# Reading a nanobody interface on an NTF2-family protein, one substitution at a time

The target is a nuclear transport factor 2 family protein from Lampropedia, and the sequence shown may be only one domain of it. The binder is a nanobody. Both chains are numbered straight along the sequence shown, not by an antibody scheme.

Target: MKLFSTKHLTVATAIAAALLAGCTTQQTDDRPPEDIVKTRSTEHWQALMNLDFDKAYTYLAPSVKTVLSADGFKRRFSINPRQKGSPWKKTEVRSVTCADKETCQAKVFVEAQPYIPQFKGMSTTTVTDEQWVYQDGQWWLYMK

Starting nanobody: EVQLVESGGGLVQAGGSLRLSCVASGINLSDSVTAWYRQPPGNERDWVATISRAYRYYADSVKGRFTVSRDNAKNTLYLQMNSLEPEDTATYYCWDFSLFIWGQGTLVTVSS

The two are predicted to dock like this:
């Protein structure tokens, strides 16, 4: 009496369960939260680097937008009118660490060449912290 | 999130001294290039002083009277202002050159 009946039943059950689960599952975004936040932080900084503050504002959490207008957001940056093009020359999301399923921290490298009449060609670098929050099926930039 | 909070402004007599503070959060001042600017009443913001890891820079109008410094343990930028003149009357702001972020400002009034 060799293994014939049991193997057929086990294989059939496993295949049917796997196919039904795979075929019926809707996955609109199955990336890890860290990858989603890295992508969206990158897009937010690309908008800033293009001086597209309206687009950059769209990444802010809905709760933040109830207390910070698009104009208020733009004013935080106060780009000098004599600045030739964007002051931000390079950005890179260096790491994303998620404390839980609803909160992540991103560390973003920023290189800039600000207009400063007394300091020709000055380059600056920093790493800044971002808080990202999960709300209503999306990751958003949180700021106070 | 990045915040810069200035304090230490007030009313002072000409020839007096005042020390301003800028407390930073969400950024490490030891790794950044930051500055003091001032906005006299009815005028544009003027550059006052810049501090980097290695260097301190001053506008000619304040050189020898003002000293910028930093306390890395407190993540705080300072502006020591000596021999104050009425022309130093302004709202003083700290500023980050990488993120282009202003503080809310602190008012300094120098009476003659």
């Amino acid at each position: 009496m060799k293994l014939f009946s049991t193997k057929h039943l086990t294989v059939a059950t496993a295949i049917a369960a796997a196919l039904l689960a795979g075929c019926t599952t809707q996955q609109t975004d199955d990336r890890p939260p860290e990858d989603i936040v890295k992508t969206r932080s990158t897009e937010h900084w690309q908008a800033l680097m293009n001086l597209d503050f309206d687009k950059a504002y769209t990444y802010l959490a809905p709760s933040v937008k109830t207390v910070l207008s698009a104009d208020g957001f733009k004013r935080r940056f106060s780009i000098n009118p004599r600045q030739k093009g964007s002051p931000w020359k390079k950005t890179e999301v260096r790491s994303v660490t998620c404390a839980d399923k609803e909160t992540c921290q991103a560390k973003v490298f920023v290189e800039a060449q600000p207009y400063i009449p007394q300091f020709k060609g000055m380059s600056t670098t920093t790493v800044t912290d971002e808080q990202w929050v999960y709300q209503d099926g999306q990751w958003w930039l949180y700021m106070k | 999130e990045v915040q810069l909070v200035e304090s230490g402004g007030g009313l002072v007599q000409a020839g007096g001294s005042l020390r301003l503070s800028c407390v930073a959060s969400g950024i490490n001042l030891s790794d950044s290039v930051t500055a003091w600017y001032r906005q006299p009443p009815g005028n544009e913001r003027d550059w006052v002083a810049t501090i980097s890891r290695a260097y301190r820079y001053y506008a000619d109008s304040v050189k020898g009277r003002f000293t910028v410094s930093r306390d890395n343990a407190k993540n705080t930028l300072y502006l020591q202002m000596n021999s104050l003149e009425p022309e130093d009357t302004a709202t003083y702001y700290c500023w980050d050159f990488s993120l282009f972020i202003w503080g809310q400002g602190t008012l300094v009034t120098v009476s003659s």

## The site

The structures and the binding verdicts below all come from computation, and nothing was measured, so whether any of these designs really binds is unknown.

The target's site mixes strands (W88, V110, T124, T126, T128), helix residues (W45, F77) and loops (S78, P87, P114, I116, Q118, F119, M143). It is largely hydrophobic, with threonine hydroxyls scattered through it.

In the starting model, the binder's CDR3 did most of the work. F97 sat against P114 and I116, L99 against W45, V110, T126 and T128, F100 against I79, P87, W88 and P114, and I101 against F77. S98 hydrogen-bonded to T124, made a backbone hydrogen bond to W88, and touched T126. Around the loop, V33 (CDR1) met T124, Y57 (CDR2) met F119, and the framework residues E1, W47 and W102 reached M143, Q118 and S78.

Each variant was one or two substitutions on the reference, meaning the best design so far.

## CDR3 over the W88 and T124 strands, and the edge of CDR1

Scored S98P. Predicted verdict: loss. The reference serine combined two hydrogen bonds with contact to T126. With proline, the model could not place the complex confidently, so there are no new contacts to compare. Proline's rigid ring limits how the loop can bend, which may be the problem. The reference stayed as it was.

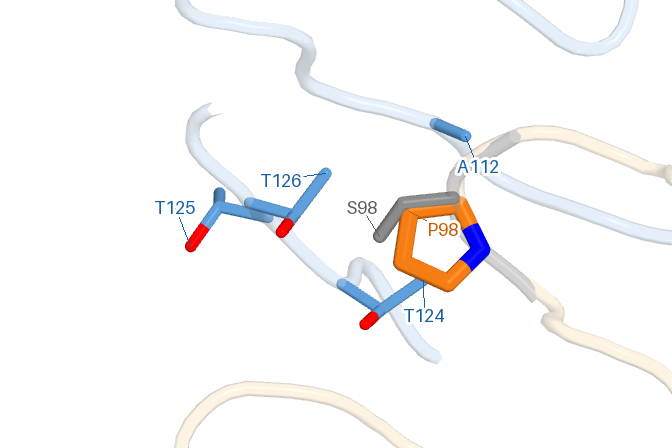
S98P on the binder, with the old side chain in gray, the new one in orange and target residues A112, T124, T125 and T126 in blue. Each close-up shows one of several predicted models, with close polar atoms joined by dashes; some don't hold up in repeat predictions, and the text doesn't count them.

If S98R/F100M were made, binding to the target would probably be compromised, according to the model. S98 had its polar contacts with W88 and T124, and F100 lay among I79, P87, W88 and P114. Neither replacement had a trustworthy placement. A long, charged arginine in place of a small serine is a plausible culprit, but the two substitutions were not separated, so the blame can't be assigned. The reference was kept.

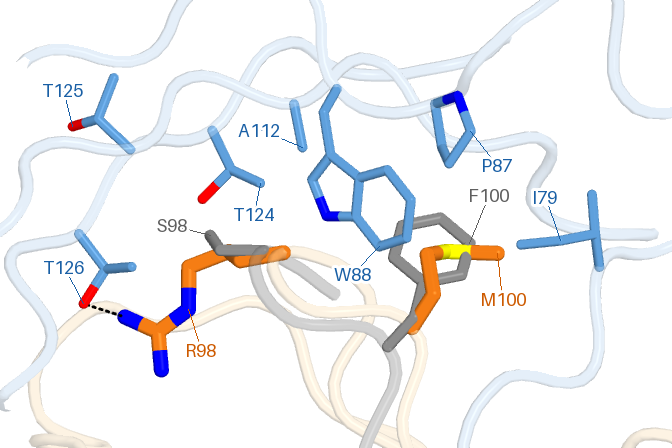
S98R/F100M on the binder, near target residues I79, P87, W88, T124 and T126.

According to the prediction, S32A makes the binder no better or worse at holding the target. S32, in CDR1, made only slight contact with the target's T126, and alanine made no lasting contact at all. There was probably little to lose by removing that hydroxyl. The variant was not carried forward.

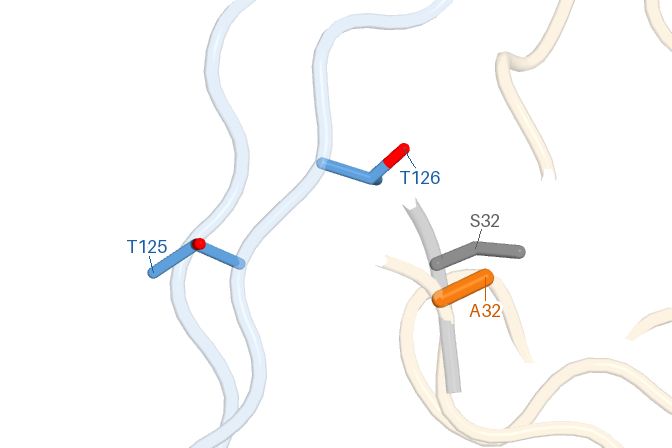
S32A on the binder, near target residues T125 and T126.

Under F97L/F100Y, the predicted affinity does not move. L97 held the same neighbors as F97, P114 and I116. Y100 kept the contacts of F100 and added F77 plus a hydrogen bond to Q83, while the binder's unchanged S32 gained one to T126. Those extras bought no predicted advantage, and the contacts don't say why. The pair also can't show what either substitution does alone. The reference remained in place.

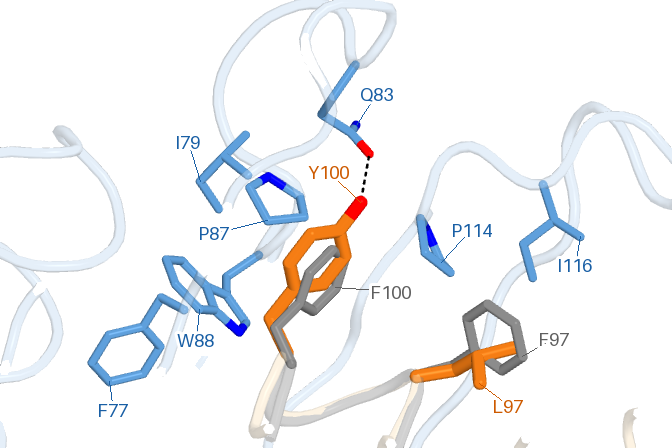
F97L/F100Y on the binder, near target residues F77, Q83, W88, P114 and I116.

## The middle of CDR3: L99, F100 and F97

L99Q appears to impair binding to the target, as modelled. L99 was the reference's hydrophobic contact with W45, V110, T126 and T128. Glutamine is similar in length but polar, and the model gave it no dependable position. The likely reason is that an uncharged polar group is a poor swap for leucine against W45 and V110. The reference was unchanged.

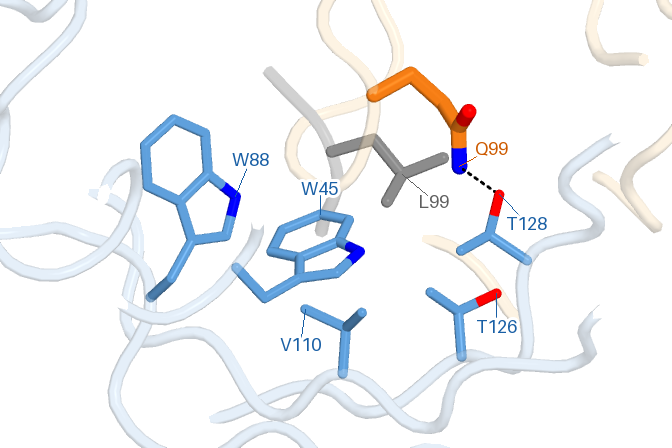
L99Q on the binder, near target residues W45, W88, V110, T126 and T128.

Following L99R, the predicted complex with the target is less stable. The starting point was the same leucine with the same neighbors, and again the new side chain could not be placed with confidence. Arginine is longer than leucine and carries a positive charge, which probably suits this mostly hydrophobic patch badly. The reference carried on without it.

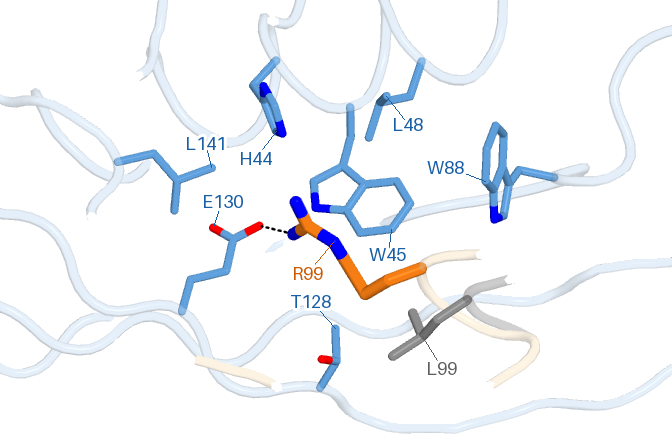
L99R on the binder, near target residues W45, W88, T128 and E130.

Scored F100W. Predicted verdict: loss. F100 touched I79, P87, W88 and P114. Tryptophan is also aromatic, yet no reliable pose came out of the modelling. Since the aromatic character was kept, the extra bulk is the likelier problem. F100 stayed in the reference.

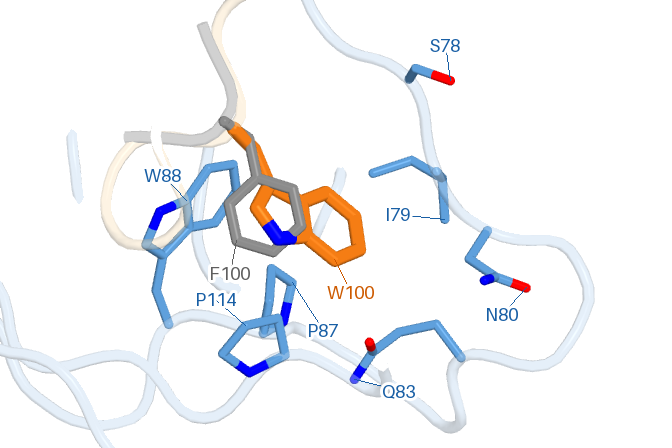
F100W on the binder, near target residues I79, Q83, P87, W88 and P114.

If F97I were made, binding would probably be compromised, going by the prediction. F97 rested on P114 and I116, and the isoleucine version had no well-defined placement. Isoleucine is hydrophobic too, so greasiness alone doesn't seem to be enough here. Its side chain branches right next to the backbone, unlike phenylalanine's or leucine's, and that shape may fit less well. F97 was retained.

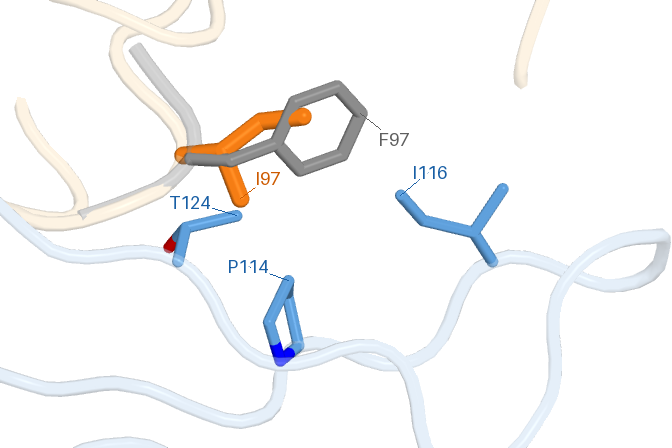
F97I on the binder, near target residues P114, I116 and T124.

According to the prediction, F100D makes the binder worse at holding the target. It replaced the ring beside I79, P87, W88 and P114 with a short, negatively charged side chain, and the model did not settle on a pose. A charge beside those hydrophobic residues is the probable cost. The reference stood.

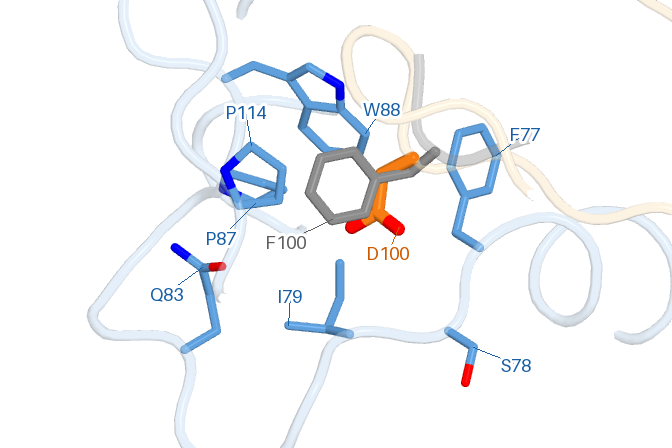
F100D on the binder, near target residues F77, I79, P87, W88 and P114.

## CDR1 beside CDR3

Under V33P, the predicted affinity does not move. V33 touched T124 in the reference. P33 kept that contact and added I116 and M122, while the binder's D31 reached T126 and S52 reached F119. The wider contact came with no predicted gain, and the contacts leave that unexplained. Proline is close to valine in size, which may be why it was tolerated. V33 stayed.

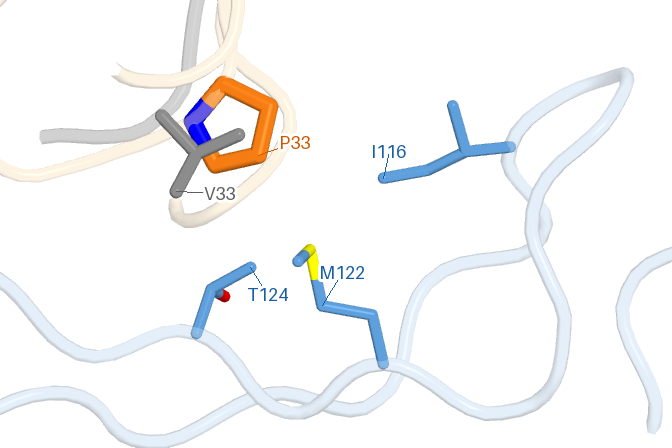
V33P on the binder, near target residues I116, M122 and T124.

F100S appears to improve binding to the target, again only as predicted. Serine kept P87 and W88 but gave up I79 and P114. Elsewhere, V33 moved its contact from T124 to F119, R45 hydrogen-bonded to S78, and T50 touched I116. S98 lost both of its hydrogen bonds, to W88 and T124. So the contact list doesn't plainly account for the gain. One inference is that a small, uncharged side chain lets the loop settle differently against the target. This variant became the new reference, so S100 was present from here on.

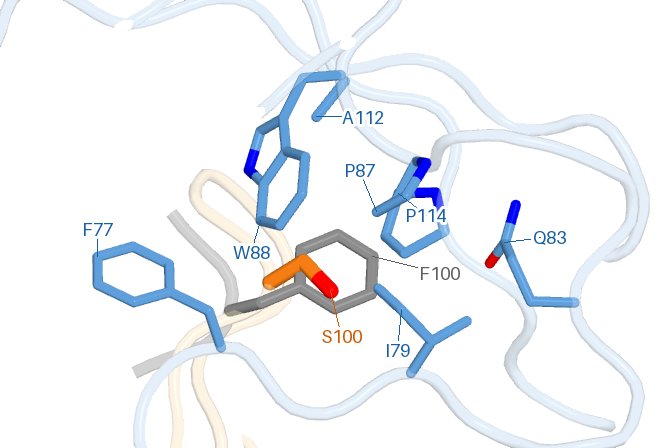
F100S on the binder, near target residues F77, I79, P87, W88 and P114.

Following L29S, the predicted complex with the target is more stable. Position 29 is in CDR1, and neither the leucine nor the serine made a steady contact with the target. Nothing at the interface explains the improvement, so any effect would have to be indirect. L29S was carried forward, joining F100S in the reference.

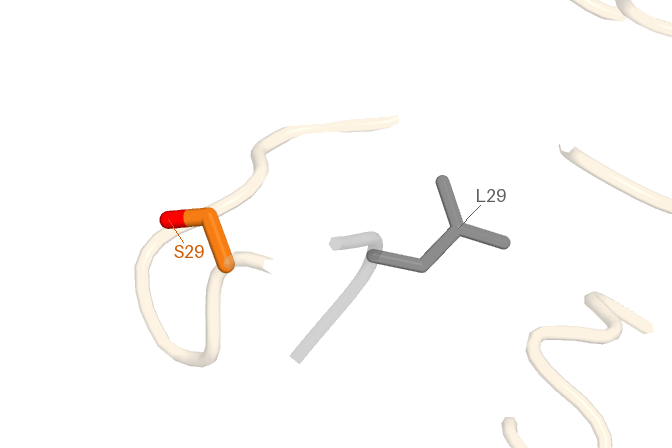
L29S on the binder, with the old binder laid onto the new pose and no target residue close enough to be drawn.

Scored S98T. Predicted verdict: a heavy loss. In the current reference, S98 touched only T126. T98 looked busier, with contacts to V110, T124, T125 and T126, a hydrogen bond to T124 and a backbone hydrogen bond to W88. G26 also gained backbone hydrogen bonds to T128 and D129, and V33 touched T124. In exchange, Q3 lost K144, R45 lost its hydrogen bond to S78, and Y57 lost Q118. The contacts don't explain so large a drop. Threonine is slightly bulkier than serine, and a tight fit at this position is one possible reason. The reference kept S98.

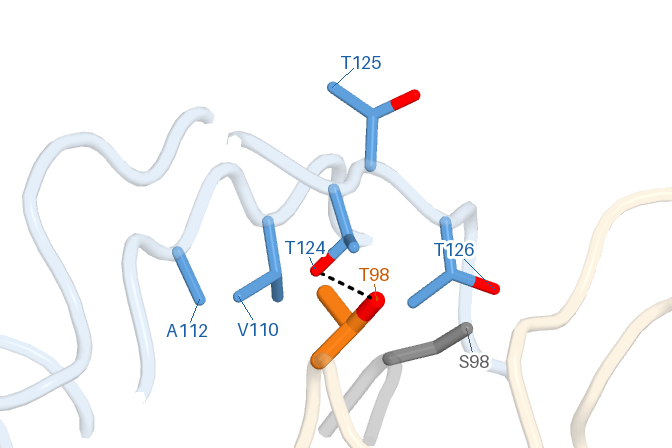
S98T on the binder, near target residues V110, T124, T125 and T126.

If V33F were made, binding would probably be badly compromised, in the model's view. V33 now sat against F119. Phenylalanine could have been expected to stack there, but the modelling gave no convincing placement. The side chain is much larger than valine, so crowding is the natural suspicion. V33 was kept.

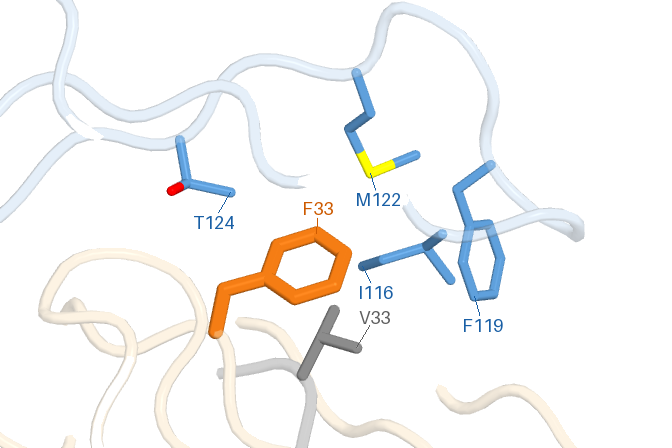
V33F on the binder, near target residues I116, F119, M122 and T124.

## CDR2 at F119

According to the prediction, T50S/S52T makes the binder better at holding the target. T50 had made light contact with I116, Q118 and F119, and S50 still brushed the first two. S52 had only grazed F119, whereas T52 rested firmly against it. R45 lost its hydrogen bond to S78. Threonine's extra methyl group probably helps against an aromatic ring, but the substitutions came together, so neither can be credited alone. Both were carried forward.

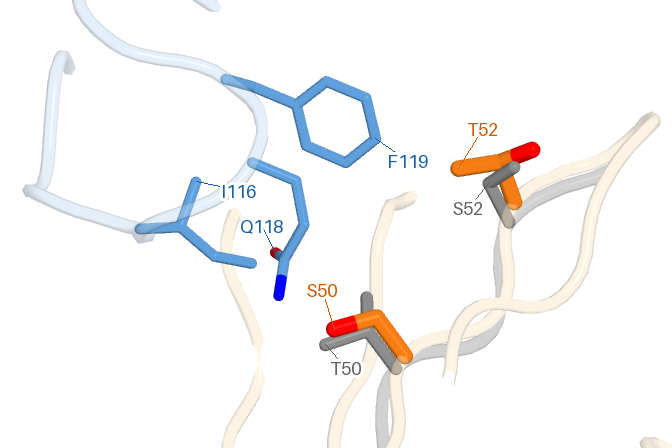
T50S/S52T on the binder, near target residues I116, Q118 and F119.

## The finished design

The best design overall was this last reference, carrying L29S/T50S/S52T/F100S. It was predicted to be far better than the start, with moderate confidence in its modelled interface.

Final nanobody: EVQLVESGGGLVQAGGSLRLSCVASGINSSDSVTAWYRQPPGNERDWVASITRAYRYYADSVKGRFTVSRDNAKNTLYLQMNSLEPEDTATYYCWDFSLSIWGQGTLVTVSS

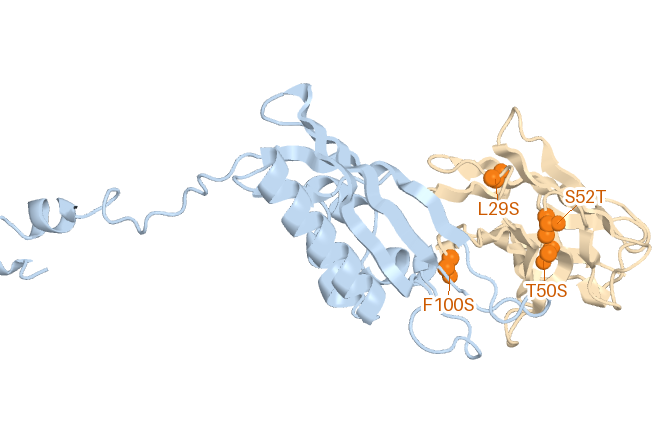
The whole final complex, with the target in pale blue, the binder in pale orange, and the side chains that differ from the start as orange spheres.

## What this target wants from a binder

The predictions favor a hydrophobic CDR3 core with small residues beside it. In the final model, L99 covers V110, T126 and T128, and F97 covers P114, I116, M122 and T124. Keep leucine at 99, since both glutamine and arginine were predicted to hurt. Keep phenylalanine at 97 and avoid isoleucine. Leucine was tolerated there, but only seen together with F100Y.

At 98, the predictions favor serine. Proline and threonine each did worse, and arginine failed in a pair that leaves its own share unknown. At 100, small and uncharged serine came out ahead of phenylalanine, while tryptophan and aspartate lost. Tyrosine was neutral alongside F97L, and methionine failed alongside S98R.

At 33, keep something compact: valine or proline, not phenylalanine. For F119, the S50/T52 pair is favored as a pair. S29 is favored too, though not through any visible contact. W47, Y57, I101 and W102 also line the final interface, but they were never varied, so their importance is untested.

Finally, don't judge a variant by how many contacts it gains. S98T gained several and was predicted to be much worse, while F100S gave up contacts at its own position and was predicted to be better.